The target was Spore-associated protein A, with the sequence: MNAVRRRAASTAAALALTAAATLAATGTAEAAVGPSVCGAGYNVVETANIGSVGKLYLTWNASTGKNCAVTIRNAPGPAVWMEVWVTRLDTGAGDVDNGDYTQYAGPVYINGRGTCIAFGGTIGNVSVTRGPGHCG

The starting nanobody, numbered sequentially along its chain, was: QWQLVESGGGLVQAGGSLRLSCTASGFSIRPYNMAWYRQTAGNEREWVAFIIKYGTATYAKSVKGRFTISRDNAKNTVYLQMNSLKPEDTAVYYCATFVLVGGRHLGMHWGQGTPVTVSS

Modelled complex:
Amino acid sequence: MNAVRRRAASTAAALALTAAATLAATGTAEAAVGPSVCGAGYNVVETANIGSVGKLYLTWNASTGKNCAVTIRNAPGPAVWMEVWVTRLDTGAGDVDNGDYTQYAGPVYINGRGTCIAFGGTIGNVSVTRGPGHCG
Amino acid sequence: QWQLVESGGGLVQAGGSLRLSCTASGFSIRPYNMAWYRQTAGNEREWVAFIIKYGTATYAKSVKGRFTISRDNAKNTVYLQMNSLKPEDTAVYYCATFVLVGGRHLGMHWGQGTPVTVSS
């Protein structure tokens, strides 16, 4: 399965989980799956709970002028439908990632300079949407 | 050919209400996020309300608490209920669909607009 494992390759965390399991026996490195998947220079500017099952993050990189969003489960598990999207409201341009994932959807990026941003995330049948905001 | 057709606009006194409809043809709205925008003469379109495919809605600050966006996927229609209307709400109102334009990238497919005039 590519469908059920599509973000298993985004399991750089899964490689860390495997290494941590052999060395530390606990998934300490695996807690590293978080908003840092957006990359260096992206700092969290908003976090929203997706019910009790995960979180939606919006980050900002002042050097690139981009926002990045990611949907992350509170605990990894069997693949479940997940989605993250971000759009700039002046033009409607945006980016979306979805599929059956074990840990997270995204990252997705948009040039957010000079516009308000809407973003959202889904895990299974639970969704959250935020915006307009972050209008810089 | 994808079409979005807005209706329900017109002239209304301040404090009144209107309900706009946006009906799609040539495609189903079910998989898409939808929005209402508005435009006054000489200005860029401004976002008014946004509803994701799963039904959760968000609003521009200037209309929050007065306007409600909703969708009826079975009727292929998105609505904007506008209450407590103000002269500042006078604009042409546009429905839009956020669609994939390639890969994972979104863009807009627009309706033709319906004019709303709110008299003082």
């Amino acid at each position: 399965m590519n469908a059920v494992r599509r973000r298993a390759a985004s399991t750089a965390a899964a490689l860390a989980l495997t290494a941590a399991a052999t060395l530390a026996a606990t998934g300490t490195a695996e807690a590293a799956v978080g908003p840092s998947v957006c990359g260096a220079g992206y700092n969290v500017v908003e976090t929203a709970n997706i019910g009790s099952v995960g979180k939606l993050y919006l980050t900002w990189n002042a050097s690139t002028g981009k926002n990045c969003a990611v949907t992350i489960r509170n605990a990894p598990g069997p693949a479940v439908w997940m989605e993250v999207w971000v759009t700039r409201l002046d033009t409607g341009a945006g980016d979306v990632d979805n599929g059956d994932y074990t840990q997270y959807a995204g990252p997705v990026y948009i040039n957010g300079r000079g516009t308000c941003i809407a973003f959202g995330g889904t895990i299974g049948n639970v969704s959250v949407t935020r915006g307009p905001g972050h209008c810089g | 050919q994808w079409q979005l057709v807005e209706s329900g606009g017109g002239l209304v006194q301040a404090g009144g209400s209107l309900r706009l409809s946006c009906t799609a043809s040539g495609f189903s709205i079910r998989p898409y996020n939808m929005a209402w925008y508005r435009q006054t003469a000489g200005n860029e379109r401004e976002w008014v309300a946004f509803i994701i495919k799963y039904g959760t809605a968000t609003y521009a600050k200037s209309v929050k608490g007065r306007f409600t966006i909703s969708r009826d996927n079975a009727k292929n229609t998105v609505y904007l209920q506008m209450n407590s209307l103000k002269p500042e709400d006078t604009a042409v109102y546009y429905c839009a669909t956020f669609v994939l334009v390639g890969g994972r990238h979104l863009g807009m497919h627009w309706g033709q607009g319906t004019p709303v005039t709110v008299s003082s």

All structures and binding effects described here were predicted by computation, and none was measured.

In the first round, the F98L variant's predicted binding fell far below that of the starting design, which remained the template, the best design so far and the basis for the next edit. In the binder's CDR3, F98 had rested against target T87 and G92. The variant could not be placed reliably, but leucine may have lacked the broad, flat face needed to cover these small residues.

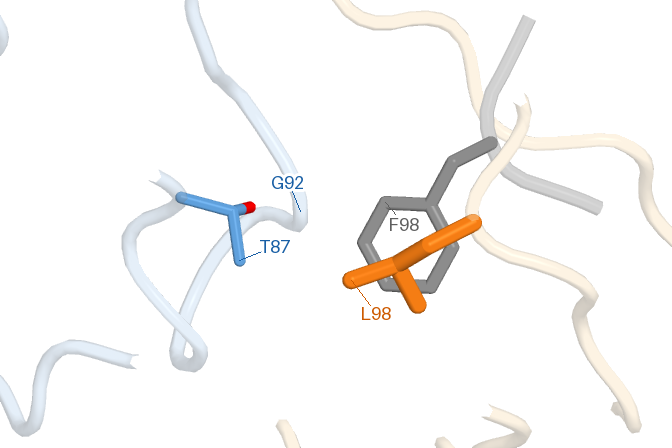
F98L is shown with the old side chain in gray, the new one in orange, and target T87 and G92 in blue. These views use one predicted model apiece and draw its polar contacts as dashes; the text goes by what most predictions agree on, which may be fewer bonds.

At the same position, F98H made for a far worse predicted binder than the template, again with no dependable pose. Histidine retained a flat ring, though a smaller and more polar one. Taken with leucine, this suggested that target T87 and G92 favored a partner both aromatic and nonpolar.

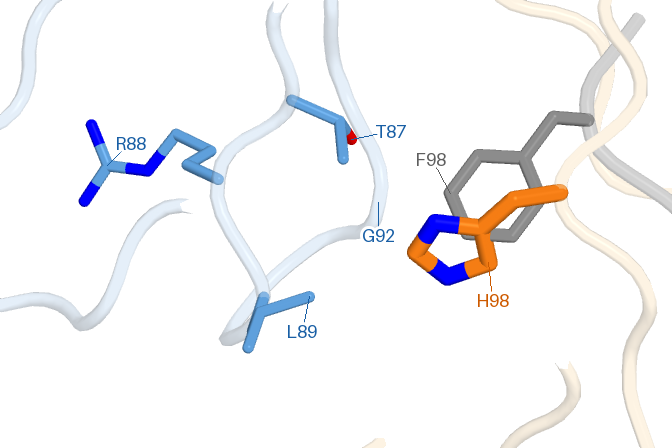
F98H is shown beside target T87, R88, L89 and G92.

The M108Q variant was modelled as a worse binder than the template. M108, also in CDR3, had lain against target G92. Glutamine offered similar length with a polar amide, which was probably costlier to withdraw from water, although the variant's own contacts were uncertain.

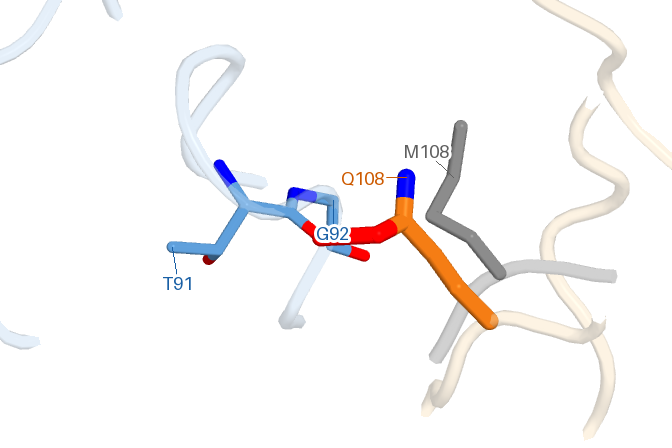
M108Q is shown with target T91 and G92.

With R104K in place, the binder was predicted to underperform the template. In CDR3, R104 had formed a salt bridge with target D95, paired its backbone with target V96, and hydrogen-bonded to the target backbone at V96 and P107. No trustworthy pose emerged for lysine, so the cause was unclear, but keeping the positive charge was evidently insufficient.

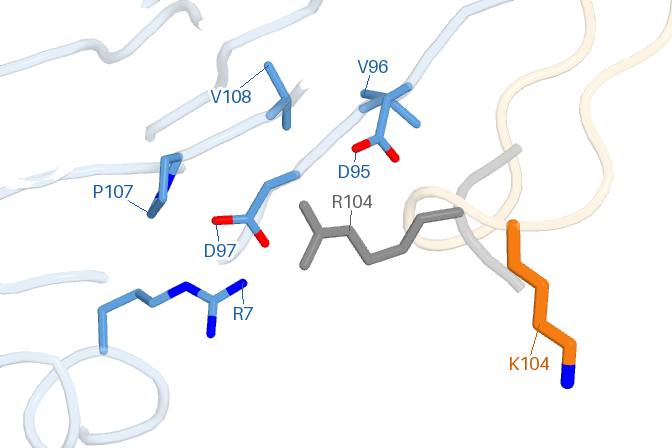
R104K is laid onto the template's pose near target D95, V96, D97 and P107.

The H105L variant's computed binding trailed the template's by a wide margin. This CDR3 histidine had only grazed target G94 and D95, and the leucine variant could not be positioned with confidence. The contacts did not explain so large a loss.

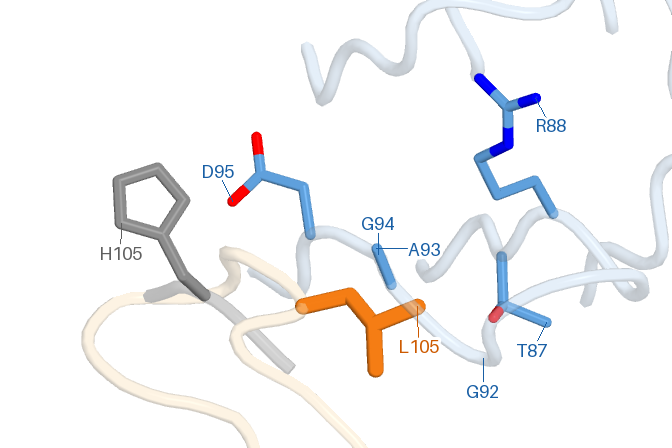
H105L is laid onto the template's pose near target A93, G94 and D95.

In CDR2, T58L made for a far better predicted binder and was carried forward in the template. Threonine had touched target T129, whereas leucine kept that contact and also reached target G131. The longer, nonpolar side chain probably covered surface that threonine had left open.

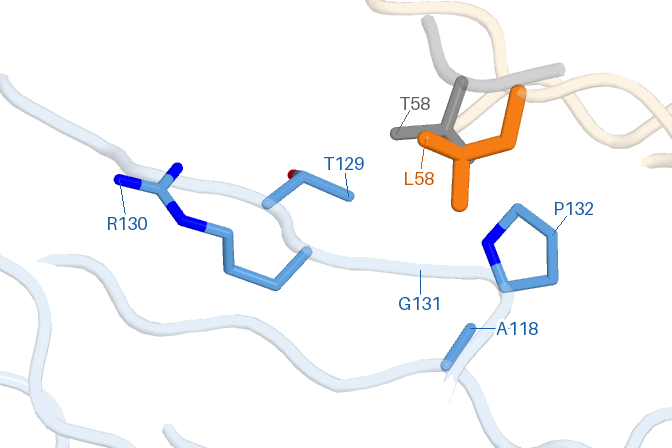
T58L is shown with target T129, R130, G131 and P132.

The K53T variant was predicted to be a far worse binder than this new template. K53 in CDR2 had formed a salt bridge with target E83, for which threonine had neither the charge nor the reach. Loss of that pairing was the likely cause, although the variant's placement was unresolved.

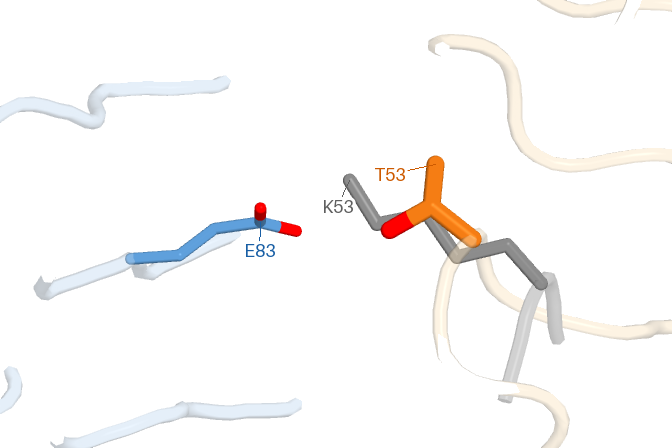
K53T is shown beside target E83.

With M108H in place, the binder greatly underperformed the template in the predictions. Histidine kept methionine's contact with target G92, and both touched target T91 and hydrogen-bonded to its backbone. Elsewhere, binder L100 met target G94, but binder Y37 lost its packing against target L89, and binder R104 lost its backbone bond to target V96 and its contact with D97. The local gain apparently came at the expense of the wider fit.

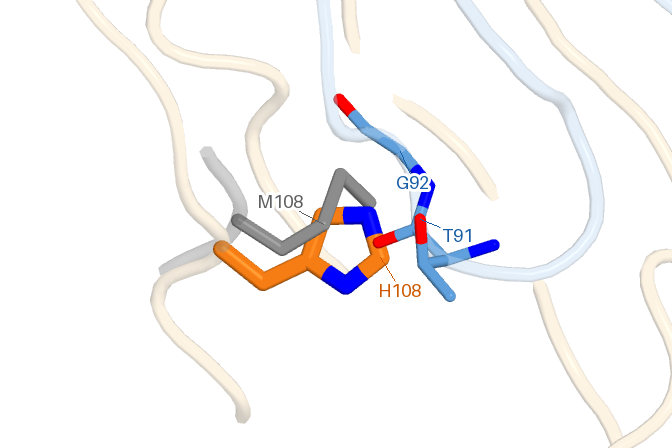
M108H is shown with target T91 and G92.

The M108N variant's modelled binding also fell far short of the template's. Asparagine bonded to the backbone of target T91 but gave up the packing against G92. Although binder Y37 gained contact with target D90, and binder L100 with target G94 and V96, the backbone bonds from binder R104 and L106 to target V96 and G94 disappeared. A polar residue here again seemed to unsettle CDR3.

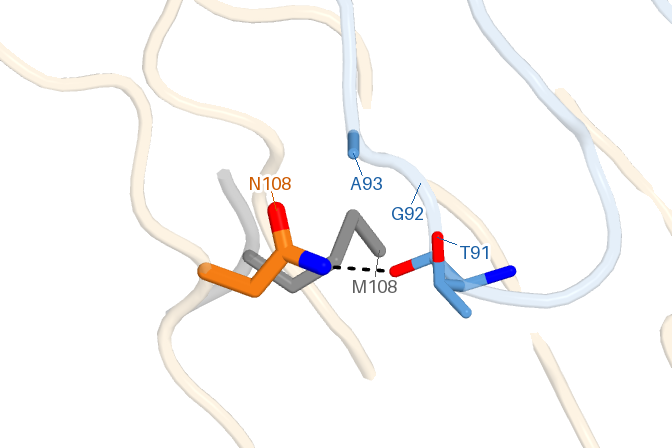
M108N is shown with target T91, G92 and A93.

M108L made for a far better predicted binder and joined T58L in the template. Leucine lay against target T91 as well as G92, while binder L58 gained contact with target R130. Set against glutamine, histidine and asparagine, the result suggested that this site rewarded nonpolar packing that left the neighboring backbone bonds intact.

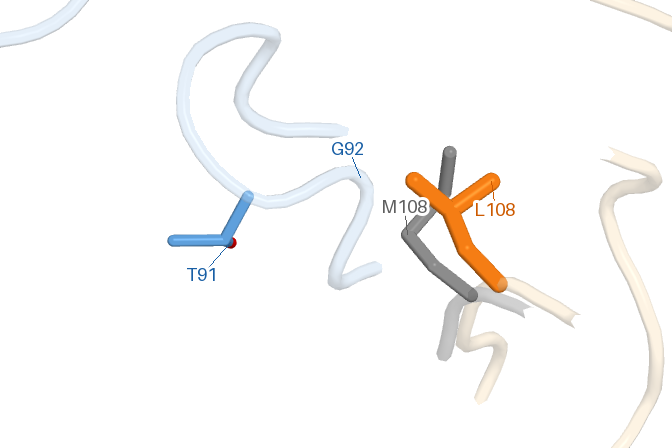
M108L is shown with target T91 and G92.

The I52D variant was computed to be a better binder than the template, and this edit was also kept. In CDR2, isoleucine had rested against target W85 and T129, and aspartate exchanged that packing for a hydrogen bond to T129. A polar partner may have suited the threonine's hydroxyl group, particularly as binder F50 still covered target W85.

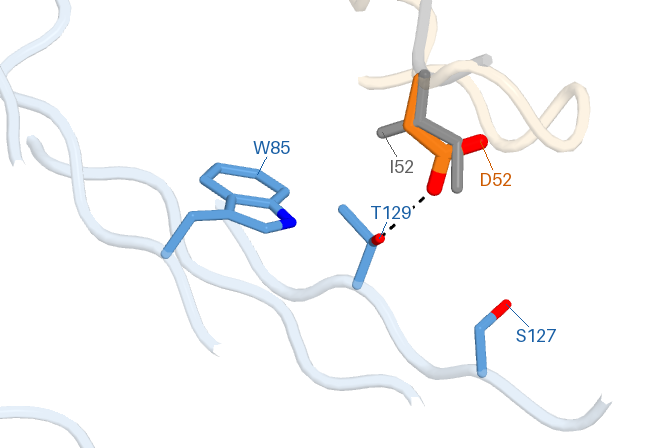
I52D is shown with target W85, S127 and T129.

With H105Y in place, the binder was expected to underperform the updated template, in which H105 hydrogen-bonded to target D95. Tyrosine instead spread over target W85, T87, A93 and G94. The backbone bonds to target V96 and G94 passed from binder R104 and L106 to G103 and Y105, and this slip in register may have cost more than the added packing returned.

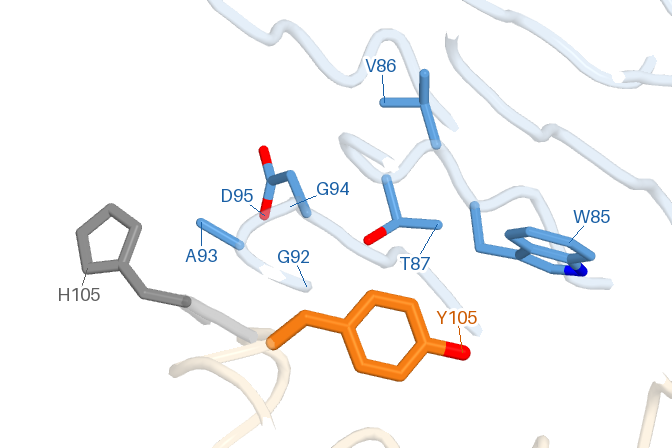
H105Y is shown near target W85, T87, G94 and D95, with the old binder laid onto the new pose.

The R104Y variant's predicted binding roughly paralleled that of the template, which was retained. Tyrosine preserved the backbone pairing with target V96 but lost arginine's hydrogen bond to the backbone of target P107. It also removed a positive charge close to target R6, so loss and relief may have balanced. Given the earlier lysine result, backbone placement seemed more important here than charge.

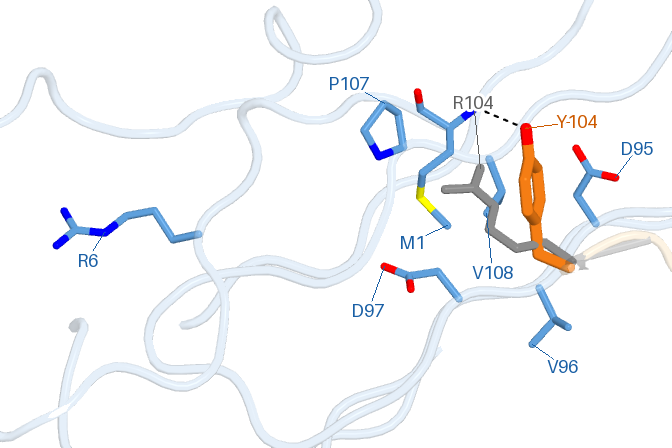
R104Y is shown with target R6, D95, V96 and P107.

T56A made for an essentially unchanged binder in the predictions and was not carried forward. This CDR2 threonine had lain against target T129, which alanine scarcely reached, and binder R104 no longer sat close to the like charge of target R6. The threonine contact appeared to contribute little.

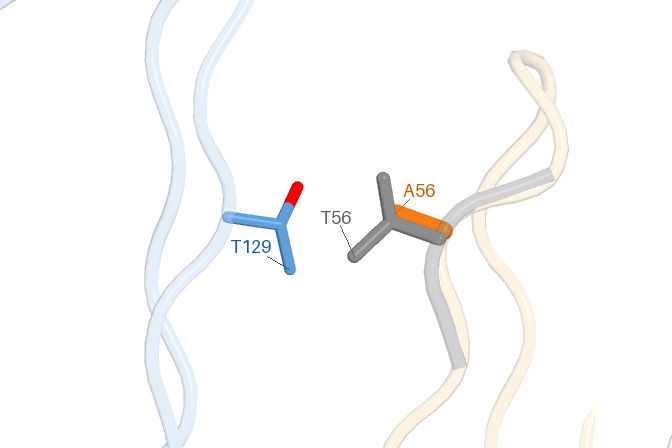
T56A is shown beside target T129.

The H105T variant was modelled as about as good a binder as the template, which stayed unchanged. Threonine only brushed target G94 and D95, losing histidine's hydrogen bond to the latter. Binder R104 may have compensated by gaining a salt bridge with target D95 and a hydrogen bond to the backbone of target V96.

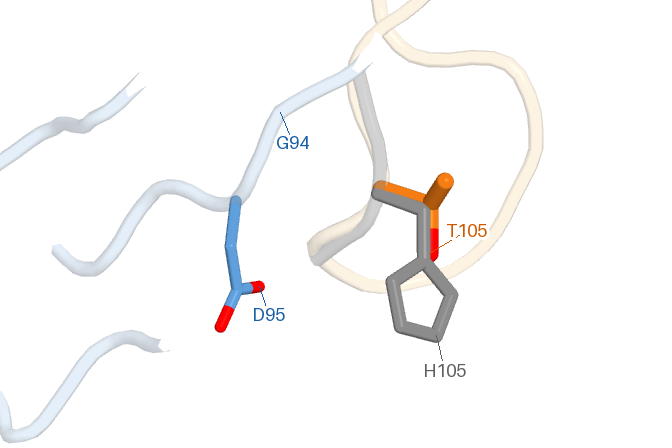
H105T is shown with target G94 and D95.

With L106G in place, the binder fell far behind the template in predicted binding. This CDR3 leucine had lain across target G94, D95 and V96, and glycine kept only its backbone bond to G94. The bonds from binder R104 to target V96 and from binder H105 to target D95 were also lost, suggesting that leucine had braced the loop. Relief of the charge repulsion near target R6 apparently did not compensate.

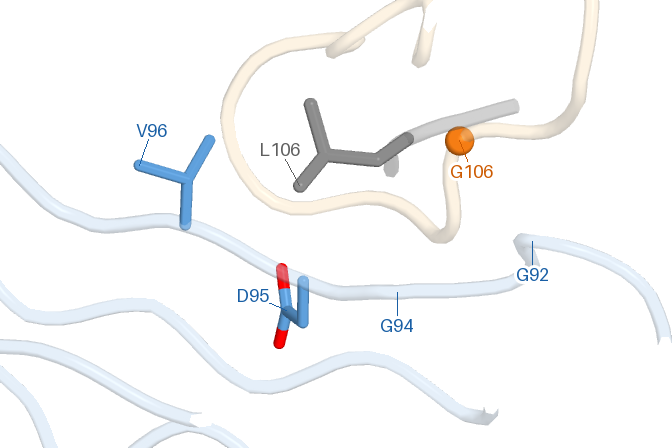
L106G is shown with target G92, G94, D95 and V96.

The L106Q variant's computed binding likewise lagged far behind the template's. The pose shifted, leaving glutamine in only glancing contact with target G92 and A93, without leucine's packing or backbone bond. Binder H105 met target G94 but lost its bond to D95, and binder R104 lost both its pairing with target V96 and its proximity to R6. The position seemed to require nonpolar bulk.

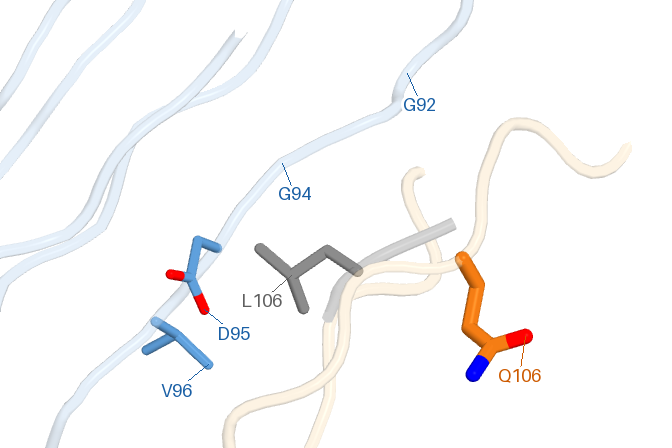
L106Q is shown with target G92, G94, D95 and V96.

The best design overall carried I52D+T58L+M108L, had a confidently modelled interface, and was predicted to bind far better than the starting nanobody. Its sequence was: QWQLVESGGGLVQAGGSLRLSCTASGFSIRPYNMAWYRQTAGNEREWVAFIDKYGTALYAKSVKGRFTISRDNAKNTVYLQMNSLKPEDTAVYYCATFVLVGGRHLGLHWGQGTPVTVSS

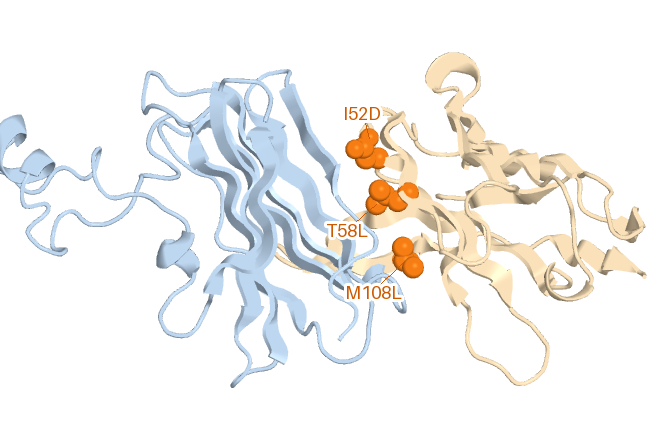
The final complex is shown with the target in pale blue, the binder in pale orange, and the side chains of I52D+T58L+M108L as orange spheres.

Overall, the predictions favored nonpolar cover over the target's small residues and exposed backbone: binder F98 over target T87 and G92, and leucines at binder 58, 106 and 108 against target T129–G131, G94–V96 and T91–G92, respectively. They also favored specific polar partners, with binder K53 facing target E83, binder D52 bonded to target T129, and the backbone of binder 104 and 106 paired with target V96 and G94. Binder Y37, W47, F50 and Y54 made further contacts but were not varied. Alanine at binder 56, tyrosine at 104 and threonine at 105 were tolerated. The predictions disfavored leucine or histidine at 98, loss of the lysine at 53, lysine at 104, leucine or tyrosine at 105, glycine or glutamine at 106, and polar residues at 108, even those that added a hydrogen bond.